Side-chain replacements in a minibinder against an AMP-binding protein

The target was an AMP-binding protein from Bacillota, possibly a single domain of it, with the sequence: MVDIFEEQVRKNPNNIAVIYEKERLTYRELNEKANILAQKLRGMGIKPDDFVAIAAQKSLEMVIGILGVIKAGGAYVPIDPKYPQERILYILSDCKPKSFINI

The starting binder had the sequence: SSYSAYERYMRELRSFNAKVFLIAATAYYNPERAKEFRGVSFEEFVEKIEALAREQGLGEDFEKFKNDPRFIRVLRATYSLFFGPDAFLASR

Here is the predicted structure of the unmutated complex.
């Protein structure tokens, strides 16, 4: 089996994968949204092991964003948008990400 | 060929990383399950993730990828995000 994640989604598309507060995502919704981001990242030239910084707060959109980076083969680096700017700049200078995603 | 085998391995690894991230995220967003991860070390986190993966029939995949640095990197980022001592998504 080449793609364990896609096969599981195919088997249980309407099952709830994650719930946060009063929001939920099924496996199909999560997979569709993450694949859109993954395709965009690959189109921008992201290679396996490239760092992709992702600024996000706790949300279902964060789950989608991170999953998209992983599906593209990248190494995600989470950034709390509430960090002081100097801390964010330090993280970016240290990992030198190929892309930055603000959710 | 070796090129085809490499591409197959990398596709399987990306899919497995996606599954492992989702396992961790699902646990984090479920308050009852998230309590089981309170205060865990990275090693304890990995043990718990392995157990959950095995419950889903992914034990052989875990053995296949457990020493791959690309898998370990995703695990460490995920631990830091959700459950590490300085996790920025920690709930109160």
């Amino acid at each position: 089996m080449v793609d364990i994640f896609e096969e599981q989604v195919r088997k249980n598309p309407n099952n709830i994968a994650v719930i946060y507060e009063k929001e939920r995502l099924t496996y199909r919704e999560l997979n569709e949204k993450a694949n859109i981001l993954a395709q965009k990242l690959r189109g921008m030239g992201i290679k396996p092991d490239d760092f992709v910084a992702i600024a996000a707060q706790k949300s279902l959109e964060m789950v989608i964003g991170i999953l998209g980076v992983i599906k593209a083969g990248g190494a995600y680096v989470p950034i709390d948008p509430k960090y002081p700017q100097e801390r964010i700049l330090y993280i970016l200078s240290d990992c030198k990400p190929k892309s930055f995603i603000n959710i | 060929s070796s090129y085809s085998a490499y591409e197959r391995y990398m596709r399987e690894l990306r899919s497995f990383n996606a599954k492992v991230f989702l396992i961790a995220a699902t646990a984090y967003y479920n308050p009852e399950r998230a309590k089981e991860f309170r205060g865990v070390s990275f090693e304890e986190f990995v043990e718990k993730i392995e157990a959950l993966a095995r419950e889903q029939g992914l034990g052989e995949d875990f053995e296949k990828f457990k020493n791959d640095p690309r898998f370990i990197r995703v695990l460490r980022a995920t631990y830091s995000l959700f459950f590490g001592p300085d996790a920025f998504l920690a709930s109160r």

All structures and effects on binding were computed by a predictive model rather than measured.

The first candidate carried p.Ala18Ile, and its predicted binding was much weaker than that of the starting design. Ala18, in the binder's first helix, had rested against target Phe5. Isoleucine also reached target Leu67, Ile70 and Lys71, but binder Lys19 lost target Gln8 and binder Leu22 lost target Tyr27. The larger side chain may have wedged the helix away from its other partners.

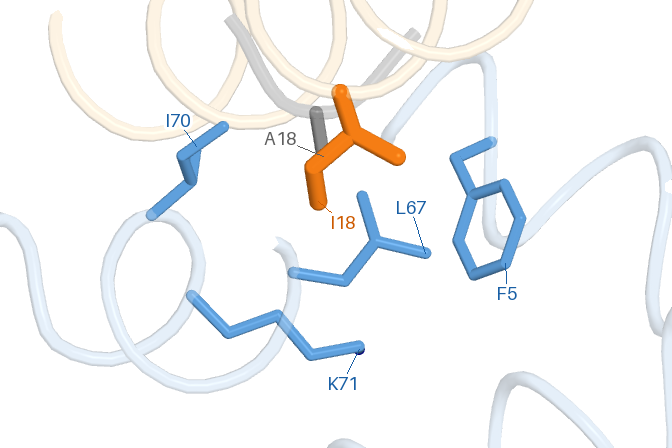
The p.Ala18Ile site with target Phe5, Leu67, Ile70 and Lys71, showing the old side chain in gray, the new one in orange and target residues in blue. These views use one predicted model apiece and draw its polar contacts as dashes; the text counts only contacts that most of the models share.

With p.Leu22Lys, the modelled grip on the target was far looser. Leucine, one turn further along the helix, had nestled among target Phe5, Tyr27 and Leu30. The lysine variant could not be placed reliably, but a charge would probably be costly to bury among such nonpolar neighbors.

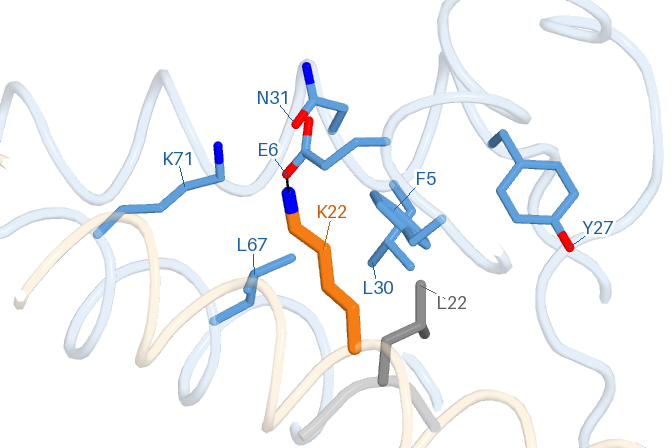
The p.Leu22Lys site with target residues including Phe5, Tyr27 and Leu30.

The next candidate combined p.Ala18Glu and p.Arg73Ala, and the predicted interaction suffered greatly. Glu18 formed a salt bridge with target Lys71 but lay near the like charge of target Asp3, and binder Ser15 lost its hydrogen bonds to the target backbone. In the binder's fifth helix, alanine gave up the arginine's salt bridge to target Asp49 and its contacts with target Phe51 and Ala75. Either replacement could have been responsible.

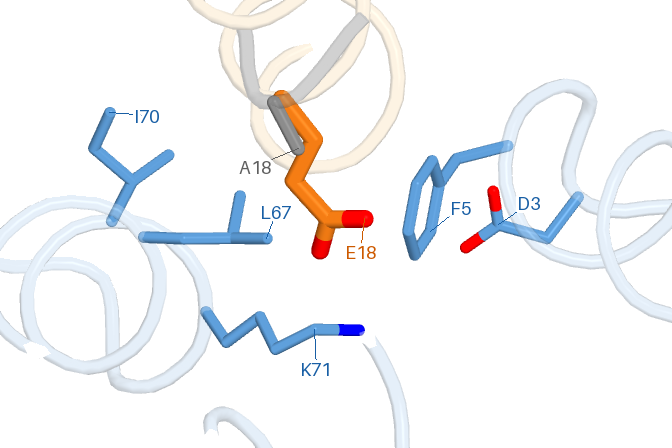
The p.Ala18Glu site with target Asp3, Phe5, Leu67, Ile70 and Lys71.

Introducing p.Ser15Asn and p.Leu89Phe decreased the predicted affinity. Serine, in the first helix, had hydrogen-bonded to target Asp3 and to the backbone of target Ile4 and Phe5, whereas asparagine merely leaned on Asp3. In a binder loop, Phe89 kept the leucine's contacts with target Lys58 and Met62 and added target Gln57. The lost hydrogen bonds offered a plausible explanation, although the two effects were not separated.

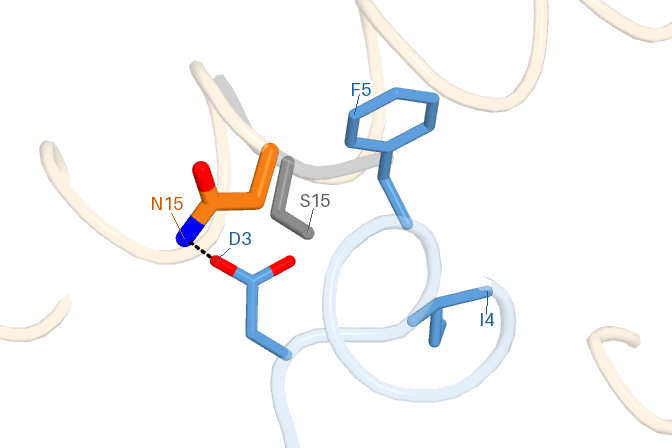
The p.Ser15Asn site with target Asp3, Ile4 and Phe5.

After p.Phe21His, modelled binding moved sharply downward. This first-helix phenylalanine had occupied a hydrophobic pocket formed by target Val63, Ile66, Leu67, Ile70 and Tyr76. No dependable arrangement emerged with histidine, whose smaller, polar ring presumably suited the pocket poorly.

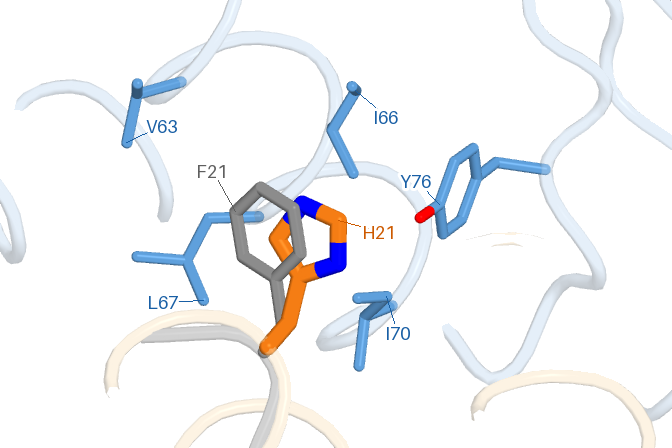
The p.Phe21His variant overlaid on the earlier pose, with target Val63, Ile66, Leu67, Ile70 and Tyr76.

For the p.Asp61Tyr candidate, predicted binding was stronger than that of the running best. Aspartate, in the binder's fourth helix, had touched target Ile4. Tyrosine kept that contact and added a hydrogen bond to the backbone of target Met1, while binder Ser15 switched a hydrogen bond from target Asp3 to Glu6. An aromatic ring was probably a better neighbor for isoleucine than a carboxylate. This candidate became the running best.

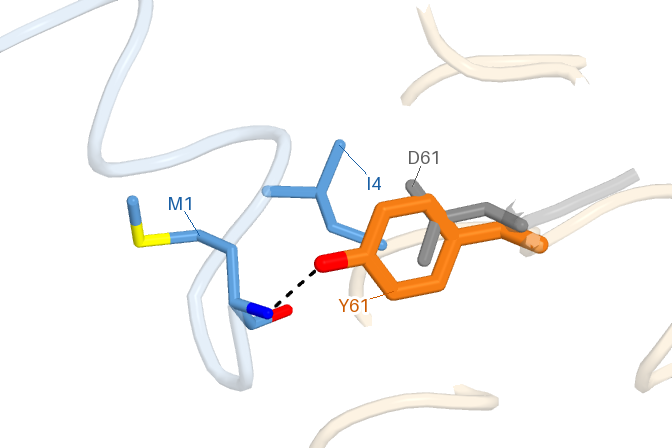
The p.Asp61Tyr site with target Met1 and Ile4.

With p.Ser15Arg and p.Phe21Asp together, the computed grip was much looser. The model could not settle on a complex, so the new contacts were unknown. A long side chain had replaced the serine bonded to target Ile4, Phe5 and Glu6, and an acid had replaced the ring in the hydrophobic pocket. Either might have sufficed to disrupt the fit.

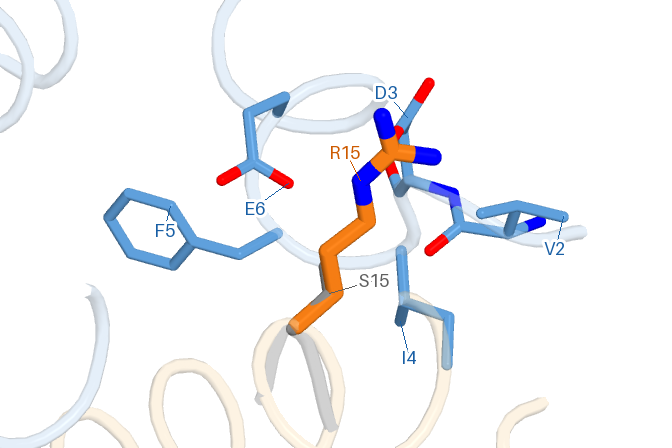
The p.Ser15Arg site, with the variant overlaid on the earlier pose, beside target Val2, Asp3, Ile4, Phe5 and Glu6.

The predicted interaction of the p.Thr78Phe candidate with the target suffered badly. Threonine, in the fifth helix, had hydrogen-bonded to target Tyr76 through both its backbone and its side chain. Phenylalanine has no hydroxyl and needs much more room, which may explain why the binder's position became uncertain.

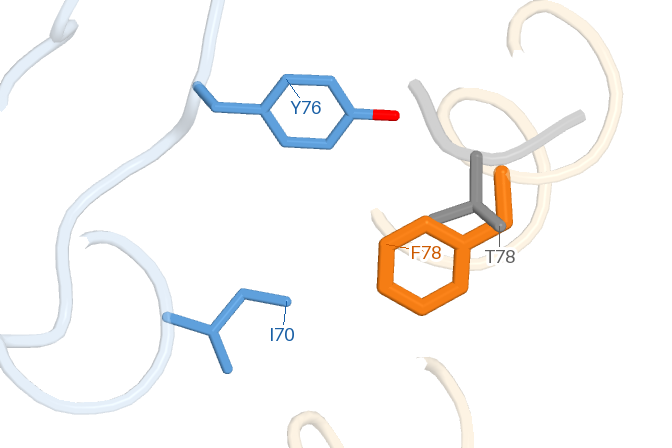
The p.Thr78Phe site with target Ile70 and Tyr76.

Introducing p.Ala27Val increased the predicted affinity. Neither side chain at this first-helix position made lasting contact with the target, and binder Thr26 even lost a hydrogen bond to the backbone of target Ala17. The contacts did not explain the gain, though an effect within the binder was possible. The valine was carried forward alongside Tyr61.

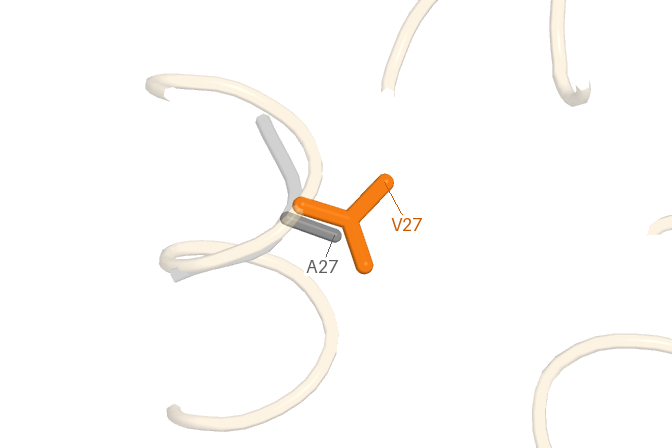
The p.Ala27Val site, with no target residue near enough to be drawn.

Modelled binding after p.Tyr28His fell far below that of the running best. Like the first-helix tyrosine it replaced, histidine lay against target Lys58 and hydrogen-bonded to it. Further away, binder Met10 lost target Pro48 and binder Glu12 lost target Val2, but these changes did not readily account for so large a decline.

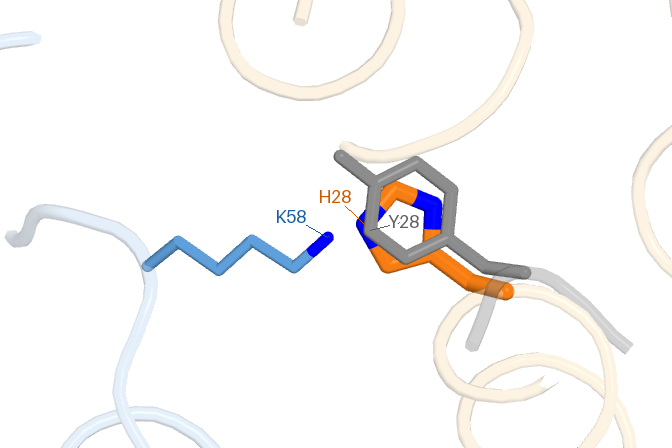
The p.Tyr28His site with target Lys58.

The p.Tyr29Val candidate was predicted to bind much more weakly than the running best. The tyrosine, also in the first helix, had lain against target Val18, Tyr20 and Val63. The variant gave no trustworthy complex, perhaps because valine was too short to span that surface.

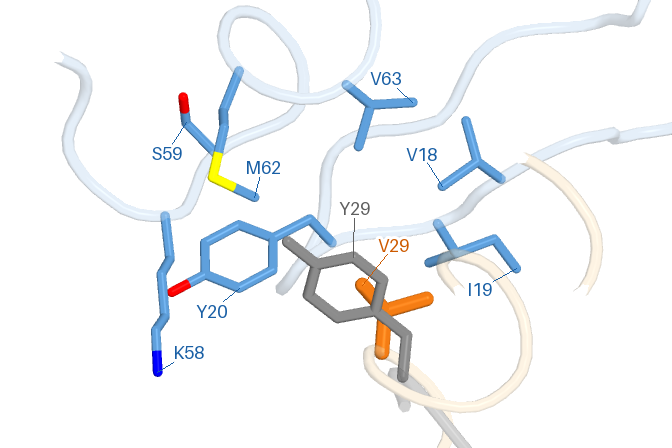
The p.Tyr29Val site with target residues including Val18, Tyr20 and Val63.

With p.Tyr29Phe and p.Val74Phe, the predicted grip was tighter than before. Phe29 retained the tyrosine's partners and also touched target Lys58, suggesting that the ring mattered more than the hydroxyl. In the fifth helix, valine had only grazed target Ile70 and Tyr76, whereas Phe74 sat firmly against both. Fuller hydrophobic contact may have outweighed losses such as the hydrogen bond from binder Tyr28 to target Lys58. Neither replacement could be credited alone, and both entered the running best.

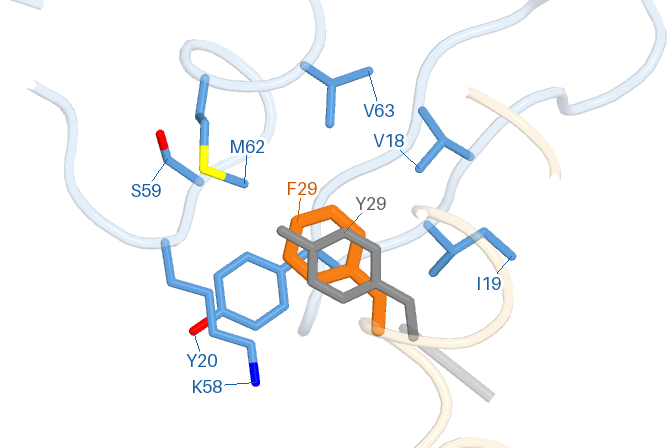
The p.Tyr29Phe site with target residues including Val18, Tyr20, Lys58 and Val63.

The computed interaction suffered when p.Ser15Tyr was paired with p.Ala77Tyr. In the fifth helix, Tyr77 extended the alanine's contact with target Tyr76 to target Val77 and Pro78. Tyr15 touched target Asp3 but made none of the serine's hydrogen bonds, and binder Arg11 and Glu12 came away from the target's N-terminus. Crowding at position 15 was a likely contributor, though it was not tested separately.

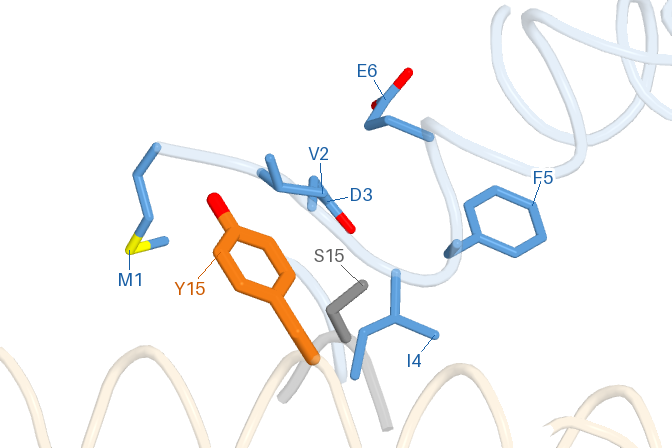
The p.Ser15Tyr site with target Met1, Val2, Asp3, Ile4, Phe5 and Glu6.

Introducing p.Leu89Ile left the predicted affinity essentially unchanged. By then the loop leucine only brushed target Lys58. Isoleucine met target Tyr83 instead, while binder Phe88 lost target Asp80, so one peripheral contact seemed to have been traded for another. The leucine was retained.

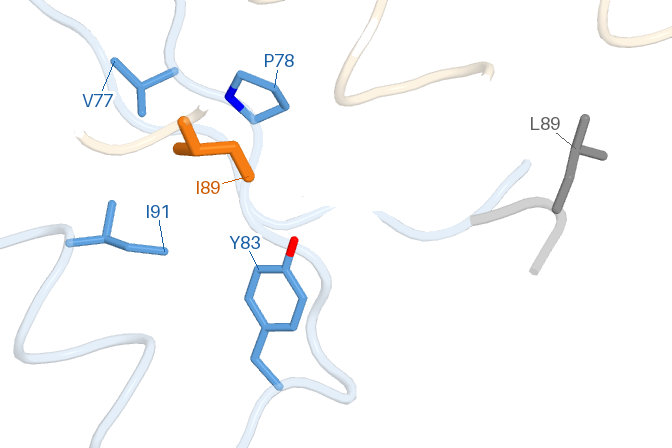
The p.Leu89Ile site, with the old binder overlaid on the new pose, beside target Val77, Pro78, Tyr83 and Ile91.

After p.Arg14Glu and p.Asp86Glu, modelled binding moved neither clearly up nor down. In the first helix, Glu14 removed a like-charge pairing with target Arg42 and touched target Gly73, but gave up a hydrogen bond to the backbone of target Lys71. In the loop, Glu86 preserved the salt bridge to target Arg87 and added a hydrogen bond to target Tyr83. Gains and losses may have cancelled, and neither replacement was kept.

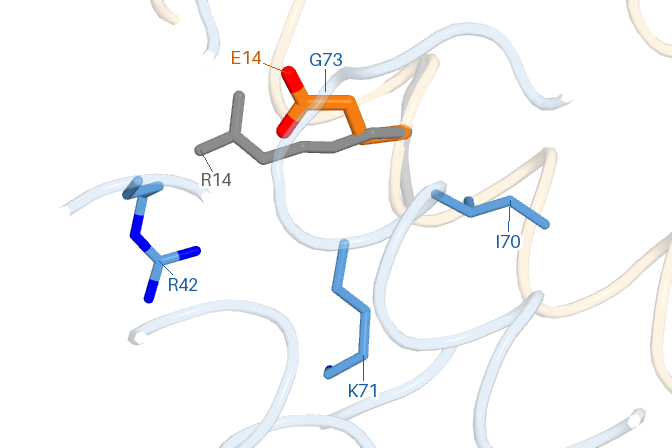
The p.Arg14Glu site with target Arg42, Ile70, Lys71 and Gly73.

For the p.Arg70Lys candidate, predicted binding was on par with that of the running best. The fifth-helix arginine had touched target Asp49, and lysine added a salt bridge to it. Such pairs often contribute little when water competes for the charges, which may have been the case here. The arginine stayed.

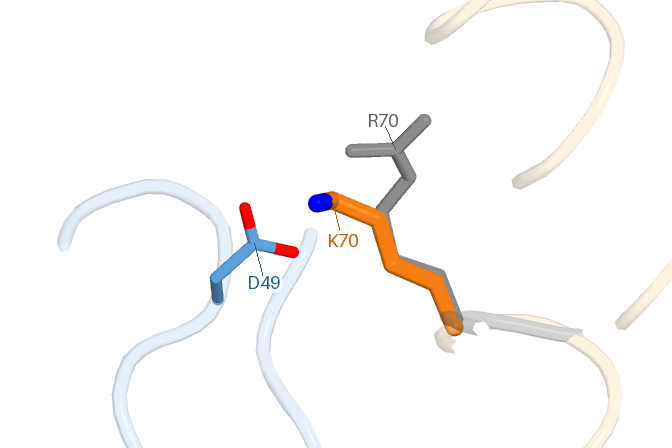
The p.Arg70Lys site with target Asp49.

With p.Ser15Val and p.Ala18Val, the modelled grip was far looser. Val15 touched target Met1 and Asp3 but lacked the hydroxyl needed for the serine's hydrogen bonds. Binder Val18 reached target Ile70 as well as Phe5, while binder Arg11 and Glu12 lost target Val2. The result fitted a need for small side chains at both positions, without showing which mattered more.

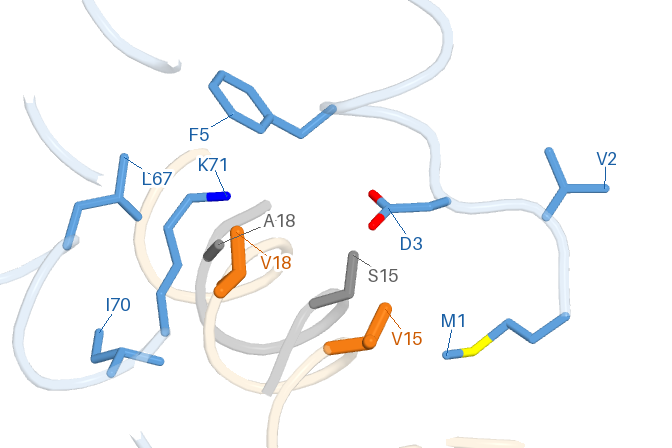
The p.Ser15Val and p.Ala18Val sites with target residues including Met1, Asp3, Phe5 and Ile70.

In the candidate bearing p.Tyr61Glu and p.Ala77Pro, the predicted interaction suffered severely. No reliable placement was found. Glutamate returned an acid to the site beside target Met1 and Ile4, where tyrosine had outperformed aspartate. Proline, which lacks a backbone amide hydrogen, could have distorted the fifth helix where it met target Tyr76. The loss could not be assigned to either alone.

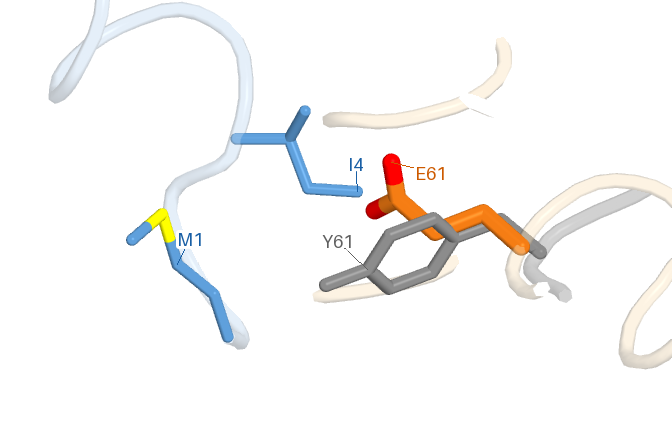
The p.Tyr61Glu site, with the variant overlaid on the earlier pose, beside target Met1 and Ile4.

Introducing p.Leu22Val greatly decreased the predicted affinity. In the running best, leucine had reached target Ala17, Tyr27 and Leu30. The shorter valine met target Phe5 and Leu67 instead, and binder Phe29 lost target Val18. Taken with the lysine result, this suggested that the site needed the reach of leucine as well as its nonpolar character.

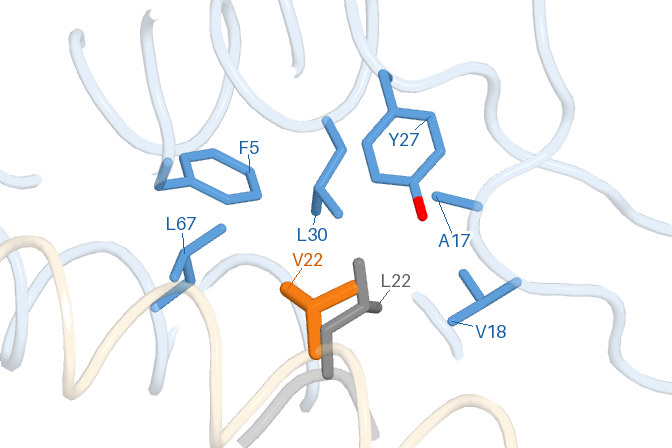
The p.Leu22Val site with target Phe5, Ala17, Val18, Tyr27, Leu30 and Leu67.

The best design overall carried p.Ala27Val, p.Tyr29Phe, p.Asp61Tyr and p.Val74Phe. It had a confidently modelled interface and was predicted to bind far better than the starting design.

Its sequence was: SSYSAYERYMRELRSFNAKVFLIAATVYFNPERAKEFRGVSFEEFVEKIEALAREQGLGEYFEKFKNDPRFIRFLRATYSLFFGPDAFLASR

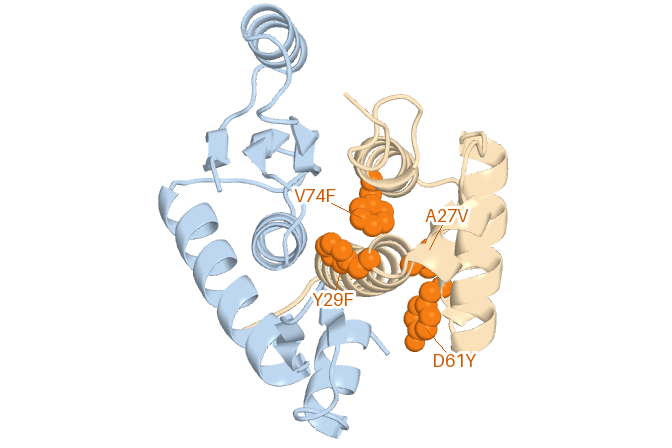
The whole final complex, with the target in pale blue, the binder in pale orange and the side chains that differ from the start as orange spheres.

For this target, the predictions favored a hydrophobic core presented by the binder's first and fifth helices. Binder Phe21 filled the pocket between target Val63 and Tyr76, binder Leu22 reached target Tyr27 and Leu30, and an aromatic ring at position 29 covered target Val18, Tyr20 and Val63. Phe74, favored jointly with Phe29, added contact with target Ile70 and Tyr76. Tyrosine was preferred at binder position 61, beside target Met1 and Ile4, while the preferences for binder Val27 and Tyr28 remained unexplained.

The predictions also favored small side chains at the close approaches: binder Ala18 against target Phe5, binder Thr78 bonded to target Tyr76, and binder Ser15 bonded near the target's N-terminus, although the serine was only ever replaced in combination. The changes tried at binder positions 14, 70, 86 and, on its own, 89 made little difference. The changes to avoid were polar or charged groups at positions 21 and 22, shortened side chains at 22 and 29, and added bulk at 18, 78 and probably 15, even where that bulk brought new contacts.